User: The target is a profilin superfamily protein from Hexamita inflata.

Target sequence: MISTGYAIMTIEEQKCNILTQNNIKFDEQNLLKLLVTREQAITIGMKINDQRYEVYQYEKKDGELQIQGRTQSMESGFAVVVIDKHLAITYYDYPLLAPSCIKWVKEQLIQVMKK

Starting nanobody, numbered sequentially along the chain: QVQLQESGGGLVQAGGSLRLSCAASERTLSIKIMGWFRQAPGREREFLAQINVILGLTYYAESVKDRTTISRDNAKNTVYLEMNNLNADDTGIYFCAAMNEYDRLDPRDVDYWGQGTQVTVSS

Predicted structure:
Amino acid sequence: MISTGYAIMTIEEQKCNILTQNNIKFDEQNLLKLLVTREQAITIGMKINDQRYEVYQYEKKDGELQIQGRTQSMESGFAVVVIDKHLAITYYDYPLLAPSCIKWVKEQLIQVMKK
Amino acid sequence: QVQLQESGGGLVQAGGSLRLSCAASERTLSIKIMGWFRQAPGREREFLAQINVILGLTYYAESVKDRTTISRDNAKNTVYLEMNNLNADDTGIYFCAAMNEYDRLDPRDVDYWGQGTQVTVSS
């Protein structure tokens, strides 16, 4: 397991349907607003557990949406991966690195989609 | 391959409302965002509203958000634009647009355009 905490869900009709949740707390309305546009994601950021994350990357890759952010101290990062209606969110504390954590959580997301 | 077909345009009285429909010709999993632009003669296309057809999330242009609603019926591959309190400045050609990527619709990133439907607001 290469993340400090994560959740996997579906989003239907603007509701989060949590499928798996491990060591992570977040506001679902904050998450939904993060997904609307790049400008809004950067403006509002994300709160995970008791920490505020600023978004620094909002990417479209092969029909997927990936969002990345970090705390002001840069000691913790978070990422969101969206594939169709499935979403994974993770955060990772130093020394965990974004590429490895995103790859791992995306693999977990894909496994859930195959079920 | 995908064709977008608008309907619901025409003549509308000032102060009235309109409801436009945009149907996609086939079901496709690639389309993520559908939305609406409008264009008056001699002007640039103006973004109005969009909906993420996968997640249901909406986004509106500030100038029209107080009187505009976008919605979807995924069973029919159709999105709708409702606009209230119409005035003469709302006259123009309304275009449906679709994009295969997440984000705000930008005319340069639109993958599919409809042919447009004329809306004329009379006094």

All structures and binding effects here are inferred by computation, not measured.

What does Y59F/Y102W do? The binder's Tyr59, in CDR2, rests on target Val36 and Thr37, and its Tyr102, in CDR3, on target Glu64 and Leu65.

Advisor: The pair is predicted to boost binding, and this design becomes the current lead. Phe59 keeps the Val36 contact, Trp102 lies against target Lys60, Leu65 and Val82, and the binder's Leu55 reaches target Lys85. The larger indole may cover this partly hydrophobic patch better, though neither mutation is tested alone.

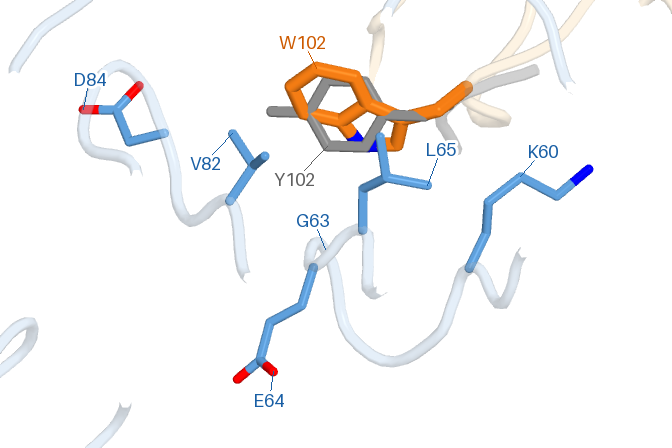
Y102W near target Lys60, Glu64, Leu65 and Val82, with the old side chain gray, the new one orange and target residues blue. Throughout, dashed lines are the polar contacts of just the one model drawn; the text goes by what most predictions agree on, which may be fewer bonds.

User: Next is G56A/R104Y. The backbone of Gly56 in CDR2 hydrogen-bonds to target Gln14, while Arg104 in CDR3 touches target Thr37 and forms a salt bridge with Glu39.

Advisor: This is predicted to diminish binding sharply, so the lead stands. No reliable binding mode emerges. Tyrosine cannot supply arginine's charge, and alanine may strain a turn that suits glycine; either could be responsible.

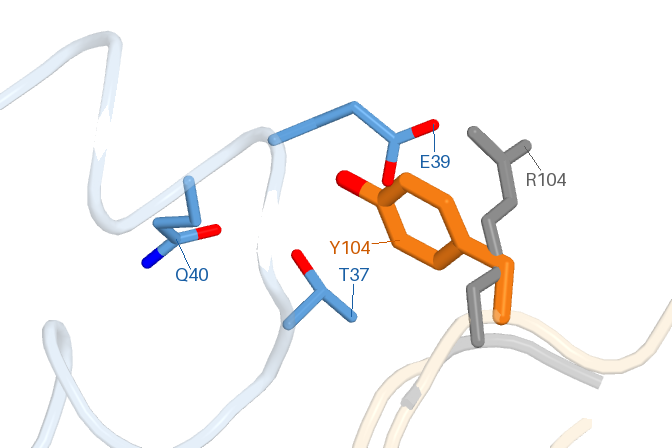
R104Y beside target Thr37, Glu39 and Gln40.

User: And L57I/D103R? Leu57 in CDR2 nestles among target Gln14, Leu32, Leu35 and Val36. Asp103 in CDR3 hydrogen-bonds to the backbone of target Arg38 and pairs with Lys60.

Advisor: Predicted binding is greatly diminished, with no convincing placement on the target, and both mutations are dropped. Arginine at 103 would bring a positive charge close to the target's Arg38 and Lys60, which makes it the likelier cause.

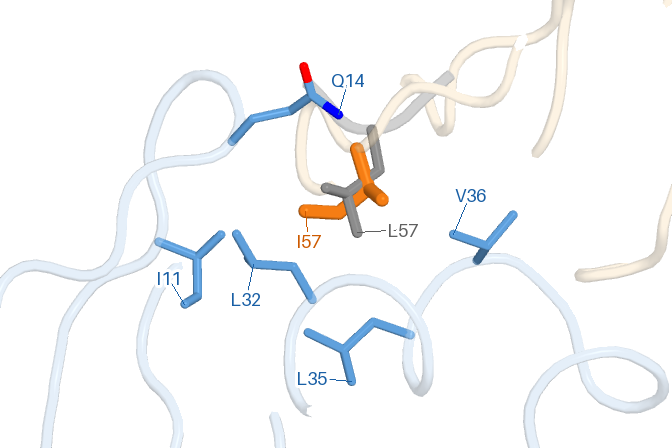
L57I among target Ile11, Gln14, Leu32, Leu35 and Val36.

User: What about V53I? Val53 is in CDR2 and has no consistent contact with the target.

Advisor: Binding is predicted to stay about the same, and the lead keeps valine. Isoleucine makes no lasting contact either, so its extra carbon apparently has nothing to grip.

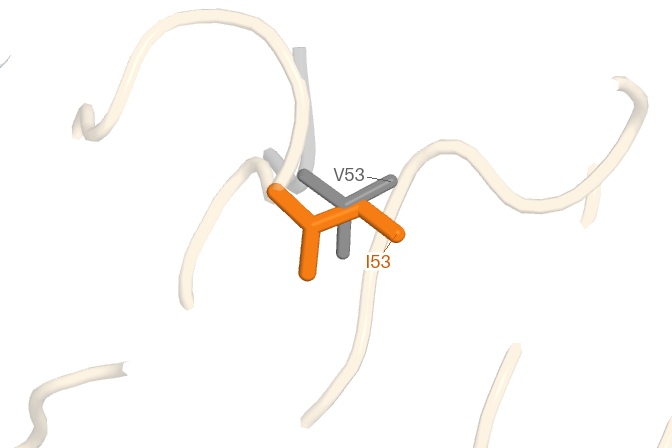
V53I, with no target residue near enough to be drawn.

User: How does W102K fare? Trp102 covers target Lys60, Leu65 and Val82.

Advisor: This single mutation is predicted to diminish binding severely, and tryptophan stays. The complex no longer settles into a credible arrangement. Lysine probably fails to replace the broad ring surface, and it puts a like charge beside the target's Lys60.

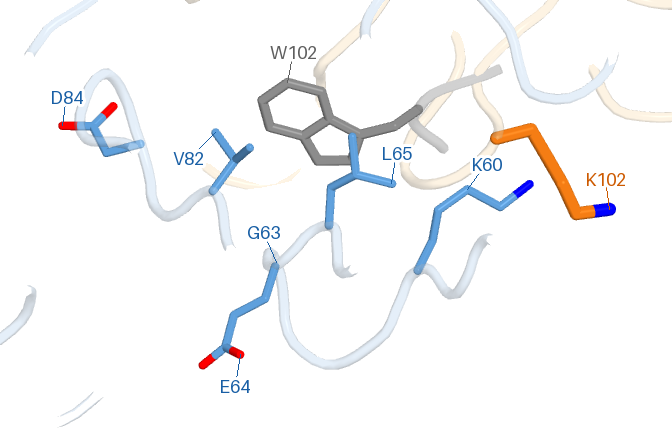
W102K laid onto the earlier design's pose, near target Lys60, Glu64, Leu65 and Val82.

User: Then comes L29S/M99S. Neither Leu29 in CDR1 nor Met99 in CDR3 touches the target consistently.

Advisor: Together they are predicted to boost binding greatly, making this the current lead. The serines make no steady contacts themselves. Elsewhere, Leu55 gains a backbone-to-backbone hydrogen bond with target Gln14, Phe59 reaches Thr37, and the Trp102 backbone bonds to Lys60. Smaller side chains may let the loops settle differently, but the contacts do not show how, or which serine matters.

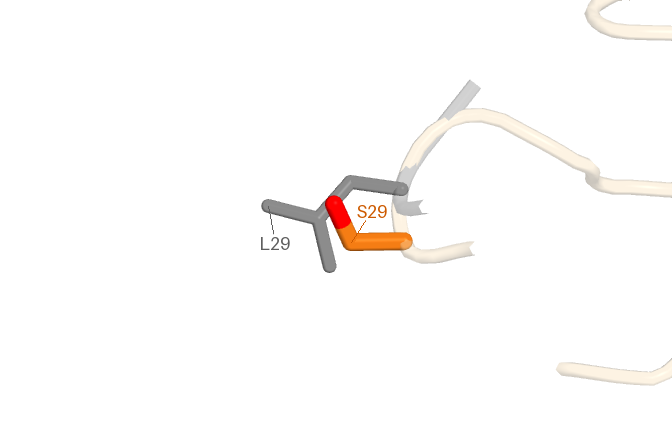
L29S, with no target residue within drawing range.

User: What happens with F59Y/R104F? Phe59 sits on target Val36 and Thr37, and Arg104 still meets Thr37 and Glu39.

Advisor: The design is predicted to diminish binding substantially and is set aside. Tyr59 keeps the same partners, but Phe104 has no steady hold on the target. Trp102 also loses its hydrogen bonds to target Lys60 and Gly63, and Leu55 leaves Lys85. Losing arginine may unsettle CDR3, although the added hydroxyl at 59 could contribute.

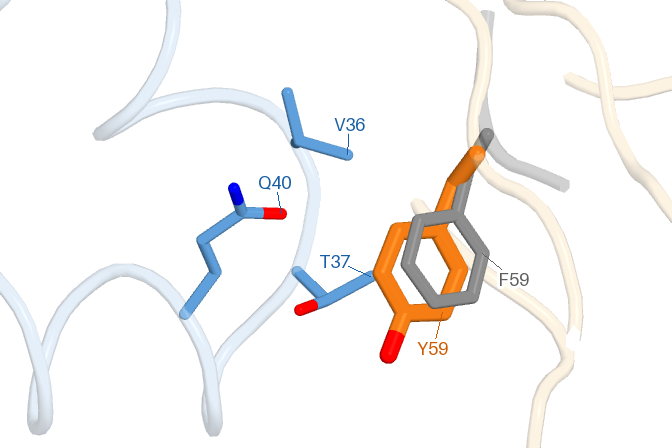
F59Y beside target Val36, Thr37 and Gln40.

User: And N100D? Asn100 is in CDR3, without a stable target contact.

Advisor: A large boost in binding is predicted, and this becomes the current lead. Asp100 forms a salt bridge with target Lys60, as does the neighboring Glu101. Leu55 reaches target Val82, and the Trp102 backbone bonds to Tyr58. The binder gives up its backbone bonds from Leu55 and Gly56 to Gln14, along with Lys32's contact with Gly63. Aspartate is nearly the same shape as asparagine, so charge pairing is the likely source of the gain.

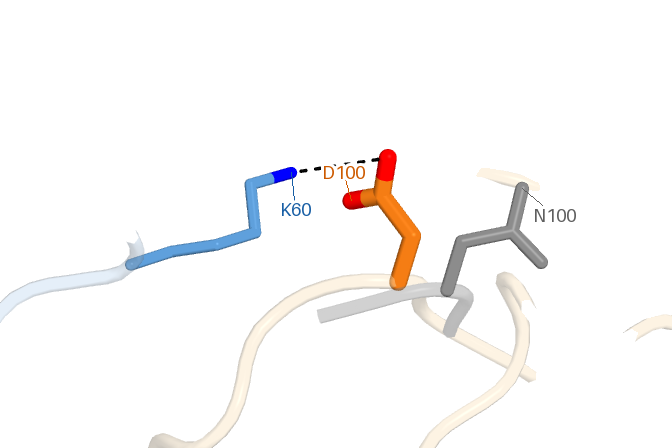
N100D next to target Lys60.

User: What does T28S do? Thr28, in CDR1, makes no regular contact with the target.

Advisor: Predicted binding is essentially unchanged, so threonine remains. Ser28 is no more engaged, and the missing methyl group seems to matter little.

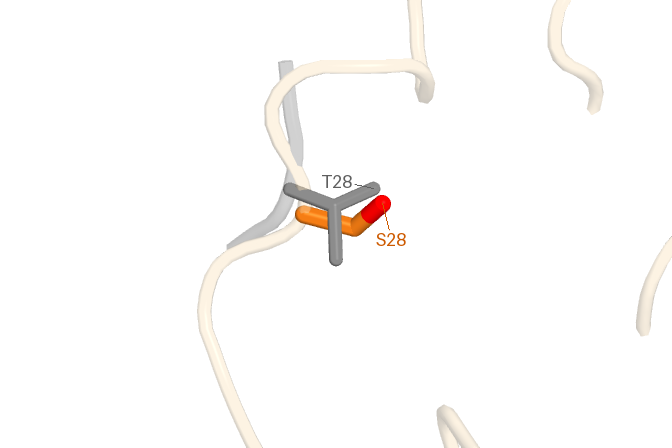
T28S, with no target residue close enough to show.

User: How about K32R/L57I? The binder's Lys32, in CDR1, only grazes target Gly63, and Leu57 now lies against target Gln14 and Leu35.

Advisor: The pair is predicted to leave binding about where it is, and the lead is unchanged. Arg32 hydrogen-bonds to the Gly63 backbone, while Ile57 touches Leu35 and Val36. The backbone bonds to Gln14 return, but Leu55 loses Val82, so gains and losses may cancel. Isoleucine appears tolerable here, which adds to the suspicion against D103R in the earlier pairing.

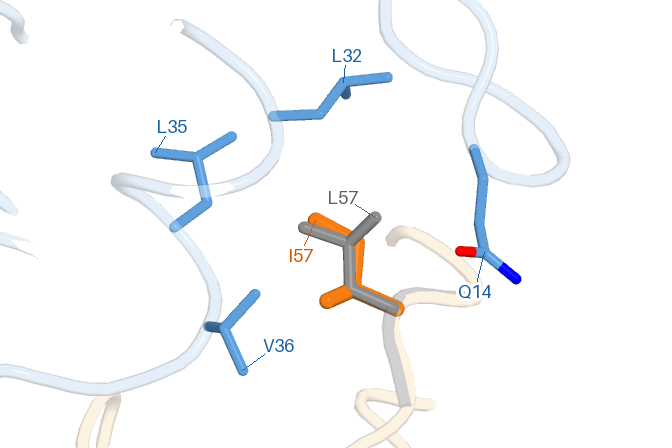
L57I near target Gln14, Leu32, Leu35 and Val36.

User: Next is L57M/R104Q. Leu57 contacts target Gln14 and Leu35, and in the current lead Arg104 leans on target Thr37.

Advisor: These mutations are predicted to diminish binding markedly and are not kept. Met57 retains leucine's partners and adds Val36, but Gln104 hardly reaches Thr37. The backbone bonds to Gln14 reappear, while Asp100 and Glu101 lose their salt bridges to Lys60 and Leu55 slips off Val82. Arginine may help position CDR3, though methionine's share of the loss is unknown.

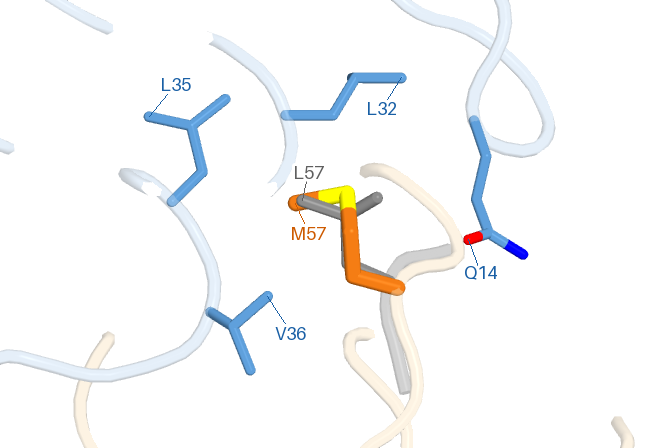
L57M amid target Gln14, Leu32, Leu35 and Val36.

User: What about D103Y? Asp103 lies against target Arg38, forming a salt bridge with it and a hydrogen bond to its backbone.

Advisor: Binding is predicted to be drastically diminished, so aspartate stays. No dependable binding mode is found. A bulky, neutral ring presumably cannot reproduce what a compact carboxylate does here, a reading that also fits the result with arginine.

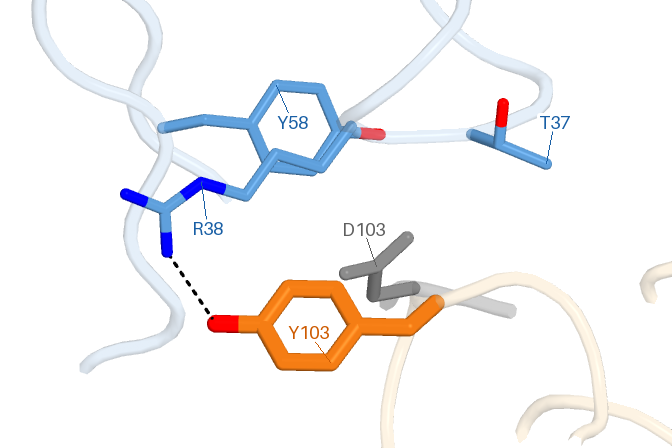
D103Y near target Thr37, Arg38 and Tyr58.

User: And L55F/R104K? Leu55, in CDR2, is surrounded by target Ile11, Leu35, Val82 and Lys85, while Arg104 touches Thr37.

Advisor: The combination is predicted to diminish binding, and the lead holds. Both new side chains keep the old partners, and the backbone bonds to Gln14 return. However, the binder's Ile54 loses target Asp84, and Asp100 and Glu101 lose their salt bridges to Lys60. The larger ring may shift the binder, or lysine may be an imperfect substitute for arginine despite its charge.

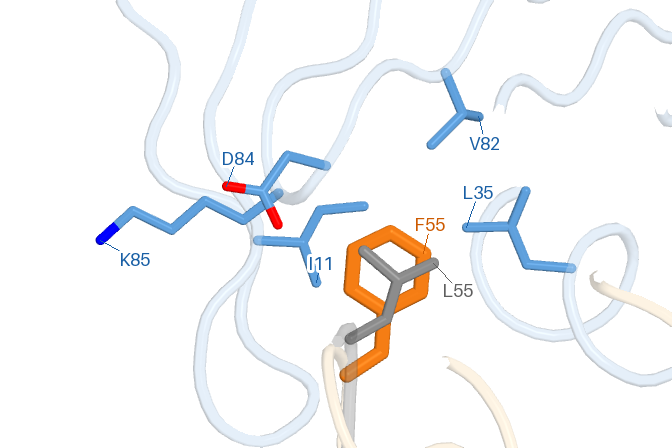
L55F among target Ile11, Leu35, Val82, Asp84 and Lys85.

User: What does F59W do? Phe59 rests on target Val36 and Thr37.

Advisor: It is predicted to diminish binding, so phenylalanine is retained. Trp59 touches the same residues, leaving the loss unexplained by contacts. The bigger ring may simply fit this spot less well.

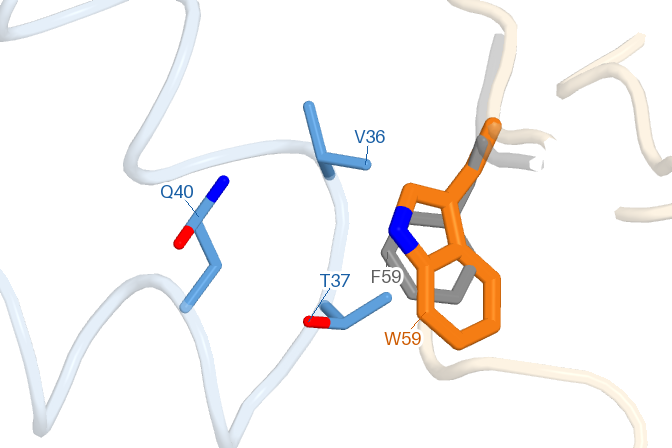
F59W against target Val36, Thr37 and Gln40.

User: How does F59Y/D100N fare? Phe59 contacts target Val36 and Thr37, and Asp100 pairs with target Lys60.

Advisor: Predicted binding is strongly diminished, and neither reversion is adopted. Tyr59 keeps its partners, but Asn100 disengages. Glu101's bridge to Lys60, Leu55's contact with Val82 and Trp102's bond to Tyr58 all disappear, while Gly56 regains Gln14. This largely mirrors N100D, suggesting that the lost charge is the main cause, though tyrosine's effect is not isolated.

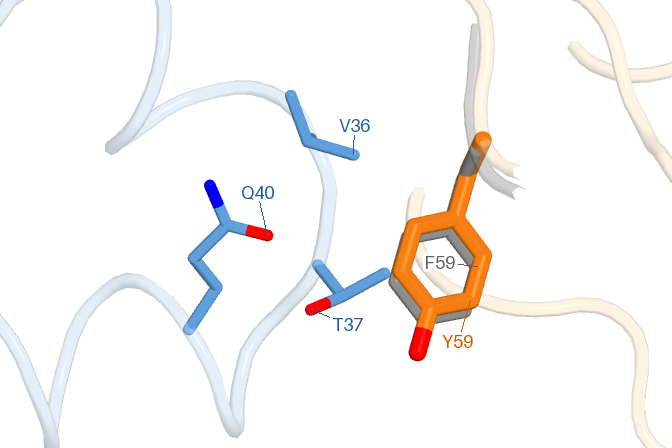
F59Y alongside target Val36, Thr37 and Gln40.

User: What about L55A/L57K? Leu55 meets target Ile11, Leu35, Val82 and Lys85, and Leu57 meets Gln14 and Leu35.

Advisor: The pair is predicted to diminish binding heavily and is discarded. The binder finds no well-defined position. Alanine removes much of the nonpolar surface and lysine puts a charge against a greasy patch, so either or both could be at fault.

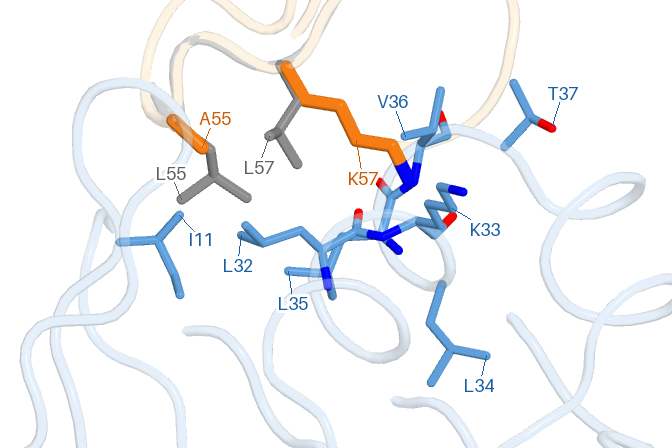
L55A/L57K laid onto the earlier design's pose, near target Ile11, Leu32, Leu35 and Val36.

User: And R104G? Arg104 lies against target Thr37.

Advisor: This mutation alone is predicted to diminish binding greatly, so arginine stays. Gly104 scarcely brushes Thr37. Although Gly56 regains its bond to target Gln14, Asp100 loses Lys60 and Asp103 loses its bond to the Arg38 backbone. Arginine probably supports its CDR3 neighbors, and glycine's flexibility may loosen the loop further.

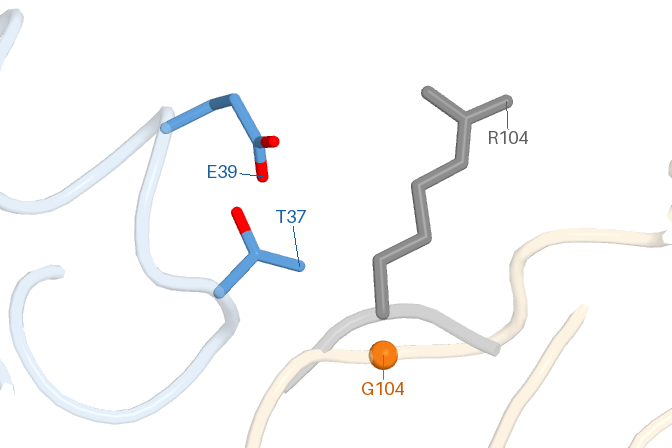
R104G near target Thr37 and Glu39.

User: Which design is best overall, and what does this target want from a binder?

Advisor: The best carries L29S/Y59F/M99S/N100D/Y102W. It is predicted to boost binding greatly over the start, with a confidently modelled interface.

Final sequence: QVQLQESGGGLVQAGGSLRLSCAASERTSSIKIMGWFRQAPGREREFLAQINVILGLTFYAESVKDRTTISRDNAKNTVYLEMNNLNADDTGIYFCAASDEWDRLDPRDVDYWGQGTQVTVSS

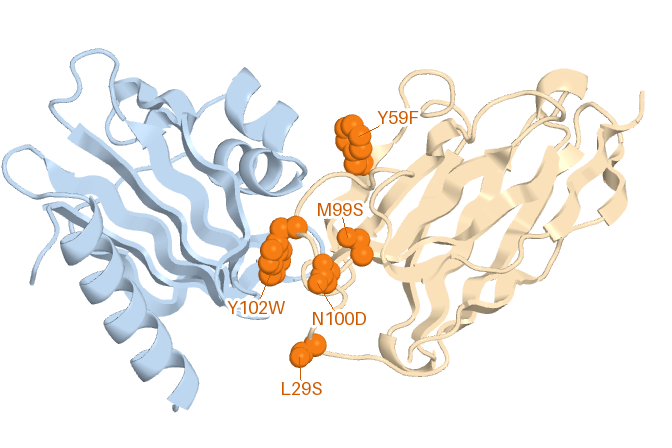
The final complex, with the target pale blue, the binder pale orange and side chains that differ from the start as orange spheres.

The predictions favor an acidic CDR3 facing the target's basic residues: Asp100 and Glu101 at Lys60, and Asp103 at Arg38. Between them, they favor a broad aromatic, Trp102, over target Lys60, Glu64, Leu65 and Val82. Arg104 belongs beside target Thr37, since every design replacing it has weaker predicted binding, although only glycine is tested alone.

In CDR2, they favor moderately sized hydrophobic residues: Leu55 against target Ile11, Leu35 and Val82, leucine or perhaps isoleucine at 57 against Leu35, and Phe59 on Val36 and Thr37. Ile54 on target Asp84 and framework Arg72 paired with Glu13 complete the interface but are never varied. Serines at 29 and 99 help as a pair, apparently indirectly.

The predictions argue against lysine at 102, removing the acid at 100 or 103, tryptophan at 59, and stripping the hydrophobic side chains from 55 and 57 together. Regaining backbone bonds to target Gln14 does not appear to make up for losing the salt bridges to Lys60.